# Nanobody variants against an acidic cupin surface

A glutamate on one of the target's strands stood out in this site: the starting nanobody's CDR2 loop gathered around it, using both hydrogen bonds and packing. The target was an (S)-ureidoglycine aminohydrolase cupin domain-containing protein from Actinomycetes, or possibly one domain of it. All structures and binding effects described here were computed, not measured.

Target sequence: MSTESAVPRVLSPDVRSHPLESDELDPSDVVAGAPATASAGLAELGGIEVGIWEITEGTVRDTEADEIFVVLSGSGTVTFEDGAVLELGPGIAVRLRAGERTVWEIRDRLRKIYVV

Starting nanobody: QVQLQESGGGLVQPGSSLRLSCAASGFSFSFAFMHWVRQAPGKGPEWVSIISFGGLAINYATSVKGRFSISRDNPSKTLYLQMNSLRPEDSAVYYCARSISSYYSENADEIPFDYRGQGTQVTVSS

This is the structural model for those sequences.
């Protein structure tokens, strides 16, 4: 029996506490506070990457990629150019389209699963 | 403010290997699709490879598949292209490029790149 195997069935024992790698925000994207981001990839499936992203309290602007995300924890809002405002909290699933300009206002450290 | 700077090109013989690097700054590198694109004199740009945010979804142009390997190191904000078994037809200026979409095409003109570096020259000749 081979000791080498394909991608394991369990990608993370707990995505809510999965270790993440810090990423540096562009200072020009910070509107308020001192938010920090971190992320980790979990798996690829059919050309799609699934991973984890986290941001601490603060307000940032962003230009979005094609993405679906599901919030695991935290709270805040995301505001779109068309005026839509979405309240973010555990359990919401959101579809983002490439090129959308947004403002994220994070009240409590927010962790999400992303699909890109 | 966005900067992409390629390095590692040179003049090599057929069958040689080279590793290209692309240093990124001024954006959240971990949340960008990154590509390699190459352009030979007198030709249009040719897409080479794409890599996703966490490096888990990767695709190559048919002309380089099996010989080239794209990778990224998100902590150091660096993109790489390992080029093995180089051929004269691989001679080109190699650019790294960013996109905000997972879309790719072997016709580089169809890919919505929002930033591209200055390029590094690779010349393969006997």
């Amino acid at each position: 029996m081979s000791t080498e195997s394909a991608v394991p069935r369990v990608l993370s024992p707990d995505v809510r506490s999965h270790p993440l790698e810090s990423d540096e925000l562009d200072p020009s994207d910070v509107v308020a506070g001192a938010p920090a981001t971190a992320s980790a990839g979990l798996a690829e499936l059919g050309g799609i990457e699934v991973g984890i992203w986290e941001i601490t309290e603060g307000t940032v602007r962003d230009t979005e990629a094609d993405e679906i995300f599901v919030v695991l924890s935290g709270s805040g809002t995301v505001t779109f150019e068309d005026g839509a405002v979405l309240e973010l909290g555990p359990g919401i699933a959101v579809r983002l389209r490439a090129g959308e300009r947004t403002v994220w206002e994070i009240r409590d450290r927010l962790r999400k699963i992303y699909v890109v | 403010q966005v900067q992409l700077q390629e390095s590692g090109g040179g003049l090599v013989q057929p069958g040689s290997s080279l590793r290209l690097s692309c240093a990124a700054s001024g954006f959240s590198f971990s949340f960008a699709f990154m590509h390699w694109v190459r352009q030979a004199p007198g030709k249009g740009p040719e897409w080479v490879s794409i890599i996703s945010f966490g490096g888990l979804a990767i695709n190559y142009a048919t002309s380089v598949k099996g010989r080239f390997s794209i990778s990224r190191d998100n902590p150091s904000k660096t993109l790489y292209l390992q080029m093995n078994s180089l051929r004269p037809e691989d001679s080109a200026v190699y650019y790294c490029a960013r996109s905000i979409s997972s879309y790719y095409s072997e016709n580089a003109d169809e890919i919505p790149f929002d930033y591209r570096g200055q390029g590094t020259q690779v010349t393969v000749s006997s």

Numbering ran sequentially along each chain, with no antibody scheme. The glutamate was target Glu49, engaged by binder Ser52, Gly54 and Leu56. Binder Phe31, Phe33 and Phe53 together covered target Trp53, Tyr114 and Val116. Elsewhere, binder Ser28 hydrogen-bonded to target Asp23, framework Pro75 and Lys77 met target Glu21 and Glu24, and CDR3 Ile100 rested on target Ala98. Every mutation was made in the binder, starting from the current lead.

## 1. p.Ser30Asp

The p.Ser30Asp variant was a far poorer predicted binder than the start. CDR1 Ser30 had grazed target Asp23 and Ser39. The variant could not be placed reliably, so repulsion between the new carboxylate and target Asp23 was only an inference.

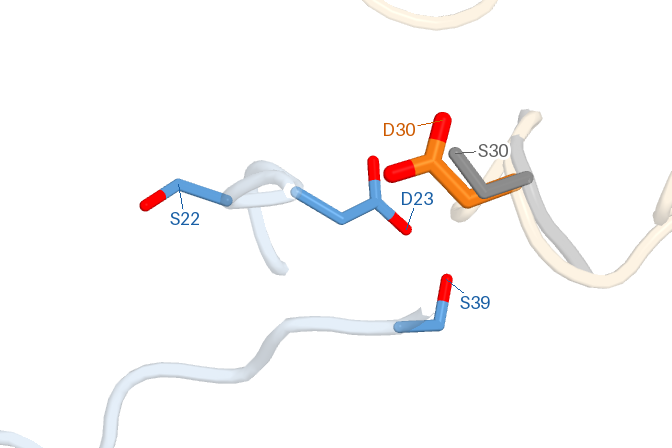
p.Ser30Asp overlaid on the starting pose near target Asp23 and Ser39, with the old side chain gray, the new one orange and target residues blue. Throughout, dashed lines are the polar contacts of just the one model drawn; some don't hold up in repeat predictions, and the text doesn't count them.

## 2. p.Gly26His + p.Ser28Leu + p.Gly54Asn + p.Leu56Lys

This combination came out far behind the start in the prediction, with no dependable pose. CDR1 gave up the hydroxyl that had bonded to target Asp23, and CDR2 gained a charge where leucine had lain along target Gly41, Leu42 and Ala43. Either might have hurt, but neither was isolated.

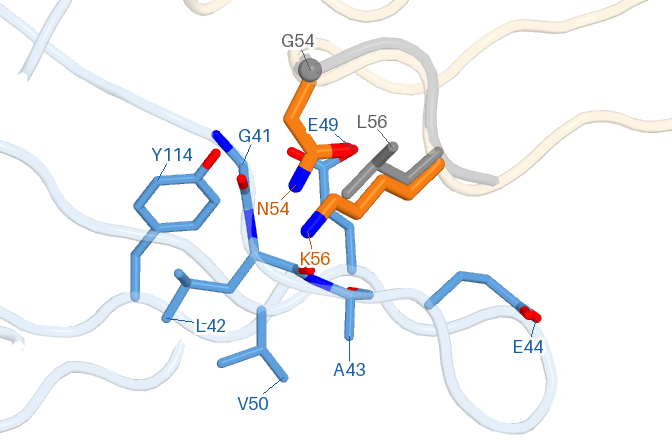
p.Leu56Lys and p.Gly54Asn overlaid on the starting pose beside target Gly41, Ala43 and Glu49.

## 3. p.Gly55Tyr

The p.Gly55Tyr mutation was predicted to weaken binding greatly relative to the start. CDR2 Gly55 had only brushed target Glu49, and the variant's placement was uncertain. Glycine permits backbone shapes that other residues resist, so the loop may have needed its flexibility or its small size.

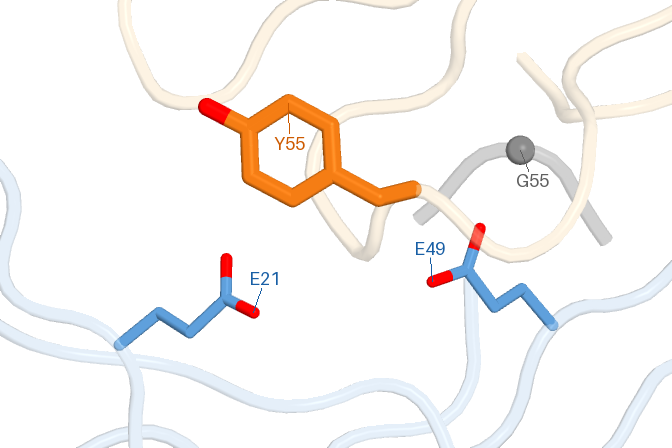
p.Gly55Tyr with target Glu21 and Glu49.

## 4. p.Phe27Lys + p.Gly54Asp + p.Gly55Lys + p.Leu56Arg

This variant was expected to be a much weaker binder than the start. CDR1 Phe27 had made little contact, whereas the other mutations crowded charges into the CDR2 stretch beside target Glu49. No trustworthy pose emerged. Adding net positive charge against an acidic surface was apparently not enough.

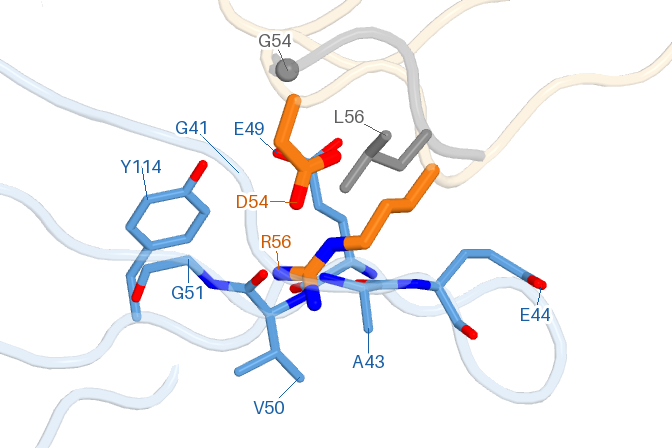
p.Leu56Arg and p.Gly54Asp overlaid on the starting pose near target Ala43, Glu44 and Glu49.

## 5. p.Ala57Ser

With p.Ala57Ser, the design came out behind in the prediction, and the start remained the current lead. CDR2 Ala57 had lightly touched target Glu44, Gly47 and Glu49. A hydroxyl there might have shed water without finding a partner, but the pose was too uncertain to tell.

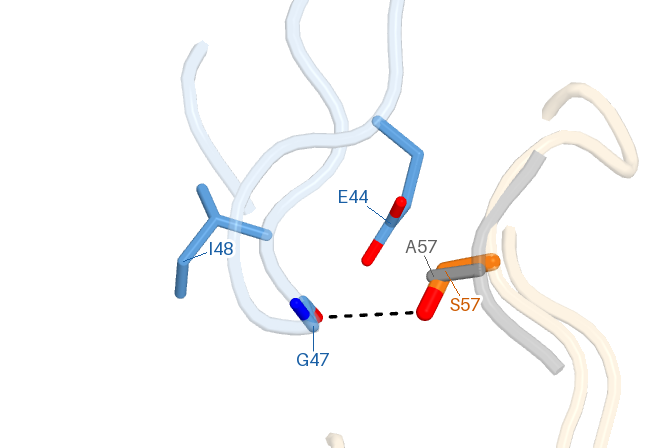
p.Ala57Ser beside target Glu44, Gly47 and Ile48.

## 6. p.Phe31Arg

The p.Phe31Arg mutation was predicted to strengthen binding greatly, and this variant became the current lead. CDR1 Phe31 had lain against target Trp53 and Tyr114. Arginine kept the tryptophan contact and formed a salt bridge with target Glu67, while binder Ile100 gained packing against target Ala65.

Arginine can lie against an aromatic ring while pairing its charged tip with a carboxylate. That dual role probably outweighed the nearby positive charge of target Lys112.

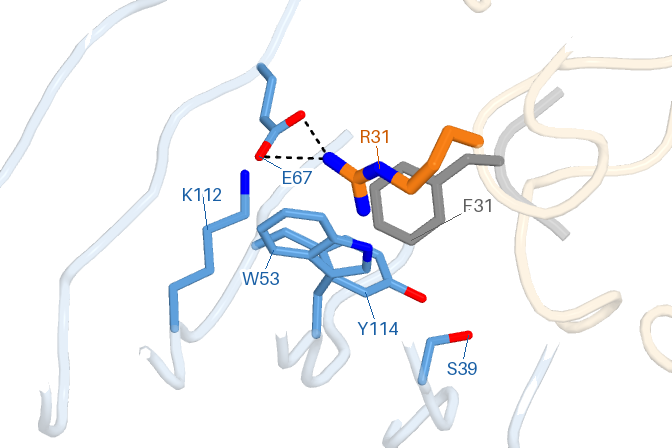
p.Phe31Arg among target Trp53, Glu67, Lys112 and Tyr114.

## 7. p.Arg31Glu + p.Phe53Met + p.Leu56Ile + p.Ala57Asn

Together these gave a far poorer predicted binder than the current lead, without a reliable pose. Reversing the charge at binder position 31 plausibly turned attraction to target Glu67 into repulsion. CDR2 also lost the ring that had covered target Ala65, Tyr114 and Val116, so no single cause could be assigned.

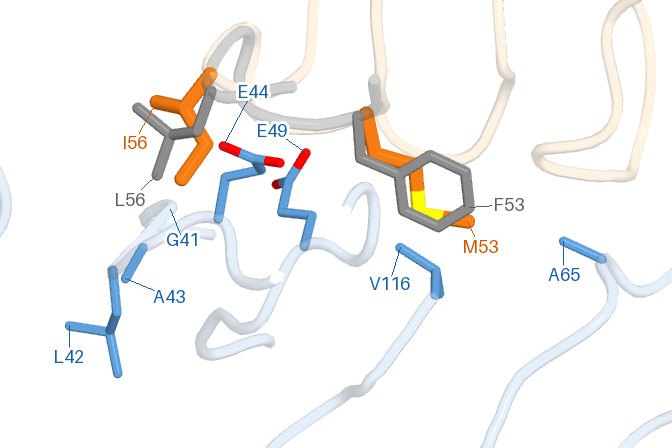
p.Leu56Ile and p.Phe53Met with target Leu42, Glu49, Ala65 and Val116.

## 8. p.Ala57Val

The p.Ala57Val variant came out about level in the prediction and was not kept. Where alanine had made only glancing contact, the larger CDR2 valine fitted against target Glu44, Gly47, Ile48 and Glu49. The added packing brought no evident benefit.

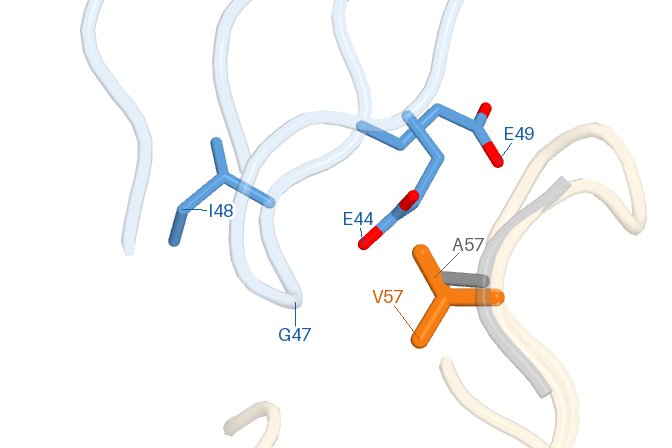
p.Ala57Val beside target Glu44, Gly47, Ile48 and Glu49.

## 9. p.Gly26Arg + p.Gly54Asn + p.Leu56Gly + p.Ser101Gly

This set was predicted to weaken binding sharply against the current lead. Binder Asn54 gained hydrogen bonds to target Ser39 and Tyr114, but Gly56 kept only its backbone bond to target Glu49, giving up all of leucine's packing. The backbone bond to target Asp26 shifted from binder position 26 to 27.

Binder Phe53 and Ile100 also lost their packing against target Ala65, and Ile100 its backbone bond to target Asp66. These losses probably outweighed the new polar contacts.

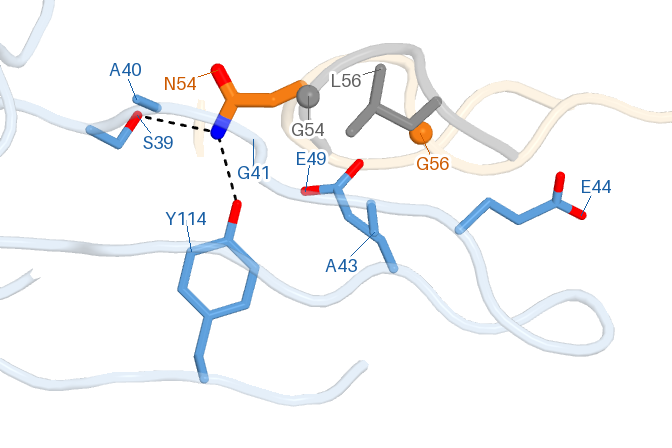
p.Gly54Asn and p.Leu56Gly near target Ser39, Gly41, Glu49 and Tyr114.

## 10. p.Ser30Asp + p.Phe33Tyr + p.Phe53Arg + p.Gly55Val

The prediction put this variant far behind the current lead and left its placement unresolved. Both binder phenylalanines on target Val116 became more polar residues, and Gly55, whose backbone had bonded to target Glu49, acquired a branched side chain. The set also included p.Ser30Asp, which had been costly alone.

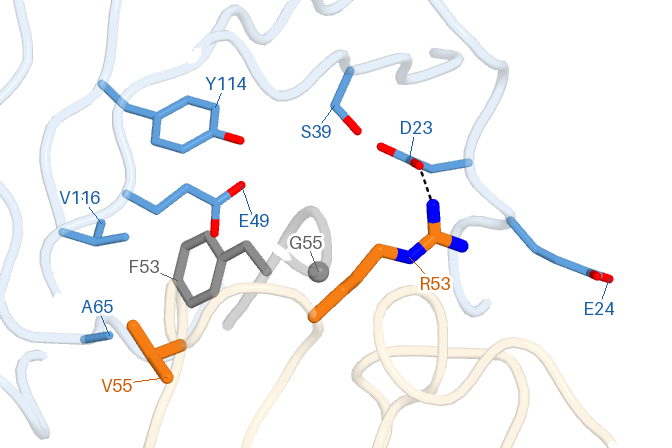
p.Phe53Arg and p.Gly55Val with target Glu49, Ala65, Tyr114 and Val116.

## 11. p.Gly26His + p.Phe27Asn + p.Gly54Lys + p.Ala57Val

This variant was a better predicted binder and became the current lead, carrying all four mutations forward. CDR2 Lys54 kept the backbone bond to target Glu49 and added a salt bridge to target Glu21, a hydrogen bond to Ser39 and packing along that strand. Binder Asn27 took over the backbone bond to target Asp26, while binder Ser30 lost its bond to target Asp23.

Lysine's reach and charge offered a plausible explanation, especially as Val57 had been neutral alone, but no variant isolated it.

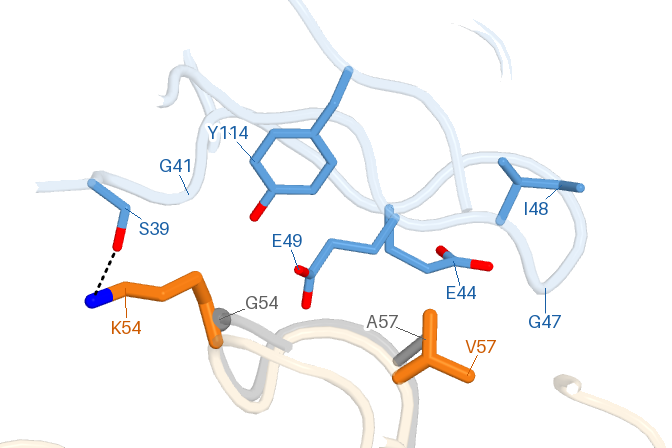
p.Gly54Lys and p.Ala57Val near target Ser39, Gly41, Glu44 and Glu49.

## 12. p.Ile100Leu

The p.Ile100Leu variant was expected to be a stronger binder and took over as the current lead. In CDR3, leucine, like isoleucine, sat against target Ala65 and Ala98 and bonded backbone to backbone with target Asp66. The unchanged contacts did not explain the gain, though the different branching may have fitted more comfortably.

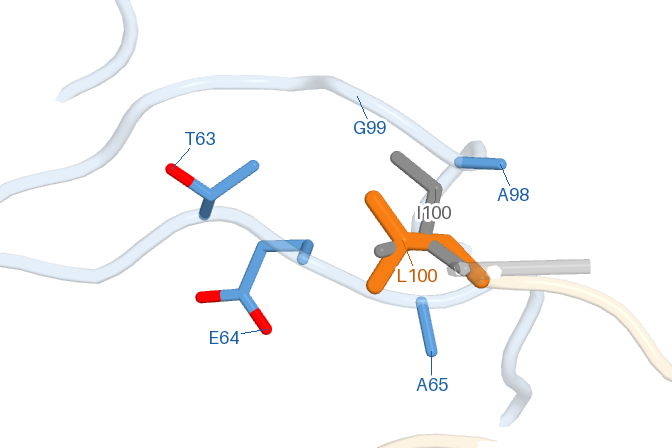
p.Ile100Leu beside target Glu64, Ala65 and Ala98.

## 13. p.Phe33Met + p.Phe53Pro + p.Leu56His + p.Ser101Gly

These mutations made a far poorer predicted binder than the current lead, and no convincing pose was found. They replaced the binder's rings on target Val116 and its leucine along target Gly41 to Ala43. Proline also restricts the backbone and might have distorted CDR2.

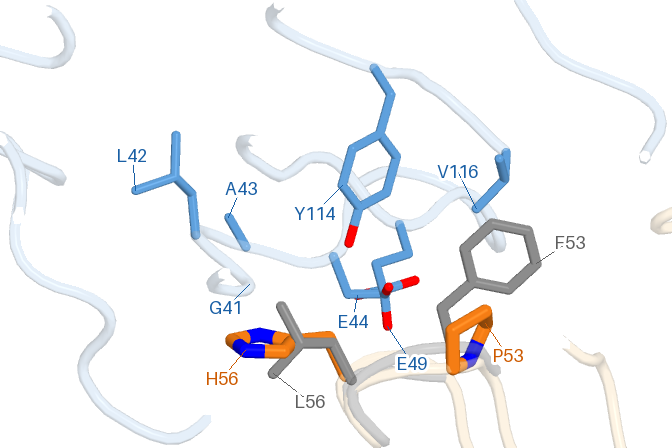
p.Leu56His and p.Phe53Pro with target Leu42, Glu49, Tyr114 and Val116.

## 14. p.Leu56Phe

Predicted binding was essentially unchanged by p.Leu56Phe, so the current lead stayed. Phenylalanine reproduced leucine's packing along target Gly41, Leu42, Ala43 and Glu49, and the backbone bond survived. This CDR2 position seemed to accept another large hydrophobic side chain.

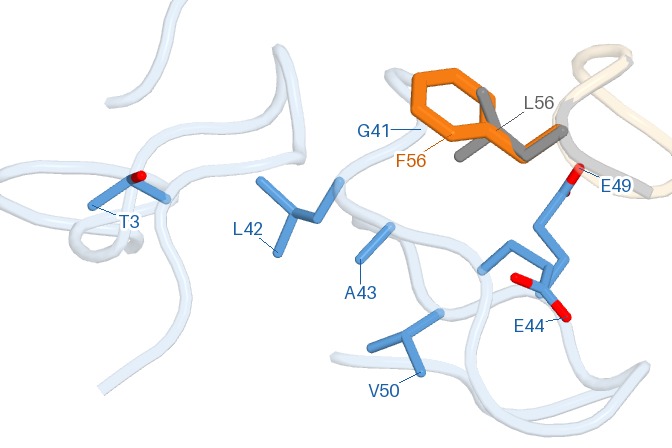
p.Leu56Phe alongside target Gly41, Leu42, Ala43 and Glu49.

## 15. p.Arg31Gln + p.Ser52Lys + p.Leu56Asn + p.Val57Tyr

This combination came out far behind in the prediction. In the current lead, binder Arg31 formed salt bridges with target Asp62, Glu64 and Glu67, which neutral glutamine could not replace. Binder Asn56 scarcely reached the target. A new salt bridge from binder Lys52 to target Glu49 and added CDR1 hydrogen bonds apparently did not compensate.

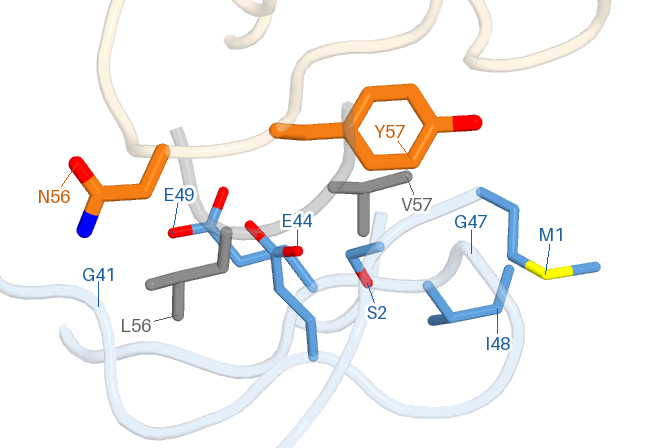
p.Leu56Asn and p.Val57Tyr near target Glu44, Gly47 and Glu49.

## 16. p.His26Lys + p.Asn27His + p.Arg31Phe + p.Lys54Tyr

The resulting variant was expected to be a much weaker binder than the current lead. Binder Phe31 still met target Trp53, Tyr54 still lay on target Ala40 and Gly41, and His27 gained a hydrogen bond to target Asp29. However, the salt bridges from binder positions 31 and 54 vanished, suggesting that aromatic packing could not stand in for charge pairing.

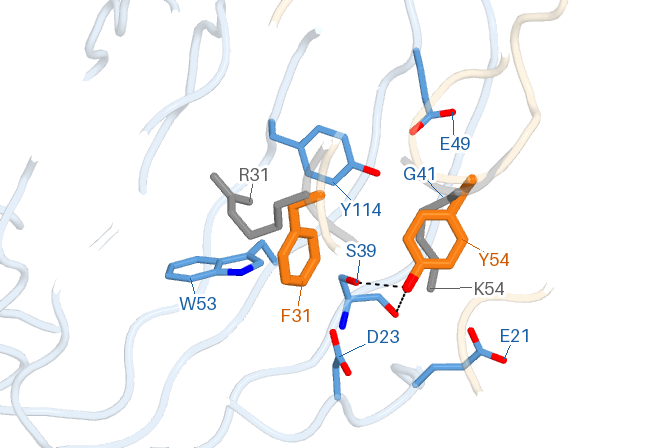
p.Lys54Tyr and p.Arg31Phe with target Glu21, Ser39, Gly41 and Trp53.

## 17. p.Ser101Trp

The p.Ser101Trp mutation was predicted to weaken binding and was not kept. CDR3 serine had skimmed target Asp66, whereas tryptophan pressed against target Asp66 and Ala98. Framework Asp73 also came close to target Glu21, so accommodating the ring may have nudged like charges together elsewhere.

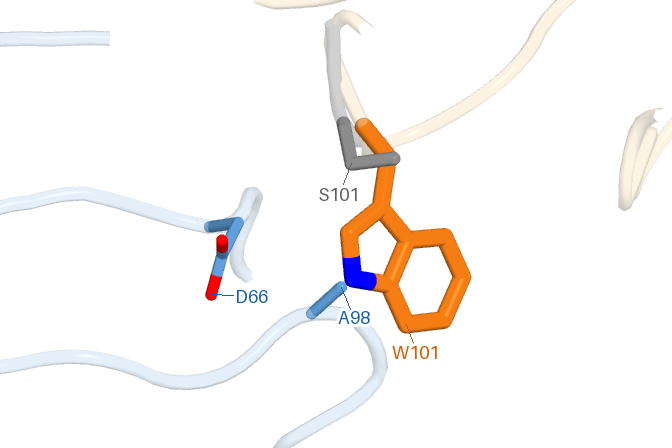
p.Ser101Trp beside target Asp66 and Ala98.

## 18. p.Ser30Arg

The p.Ser30Arg variant roughly tied with the current lead in the prediction and was not adopted. CDR1 Ser30, by then bonded to target Asp23 again, gave way to an arginine paired with target Asp62. Binder Arg31 lost its own bridge to that aspartate, so the new interaction seemed merely to replace existing ones.

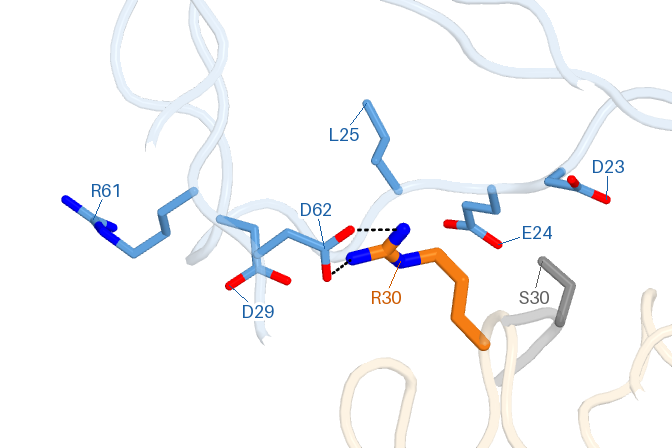
p.Ser30Arg near target Asp23, Asp29 and Asp62.

## The best design and what the target favored

Variant 12 was the best overall, a far better predicted binder than the start. It carried p.Gly26His + p.Phe27Asn + p.Phe31Arg + p.Gly54Lys + p.Ala57Val + p.Ile100Leu.

Final nanobody: QVQLQESGGGLVQPGSSLRLSCAASHNSFSRAFMHWVRQAPGKGPEWVSIISFKGLVINYATSVKGRFSISRDNPSKTLYLQMNSLRPEDSAVYYCARSLSSYYSENADEIPFDYRGQGTQVTVSS

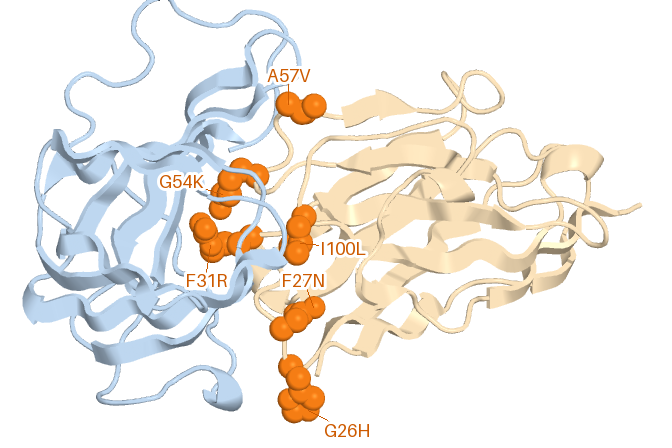
The whole final complex, with the target pale blue, the binder pale orange and side chains that differ from the start as orange spheres.

The predictions favored positive charge in particular places. The clearest case was binder Arg31, lying on target Trp53 and reaching target Asp62, Glu64 and Glu67. Binder Lys54, paired with target Glu21, had support only as part of a group.

They also favored hydrophobic side chains on the nonpolar patches: leucine at binder position 100 against target Ala65 and Ala98, and leucine or phenylalanine at 56 along target Gly41 to Ala43. Every lead retained binder Phe33 and Phe53 over target Val116 and Ser52 beside target Glu49, although these were never changed singly. Glycine was preferred at binder position 55, and alanine or valine served at 57.

The predictions disfavored aspartate at binder position 30, serine at 57 and bulky rings at 55 or 101, as well as combinations that removed Arg31 or made position 56 tiny, polar or charged. Extra contacts alone did not ensure stronger predicted binding: the favored designs matched the target's charges while keeping the CDR2 backbone bonded to target Glu49 and the surrounding packing intact.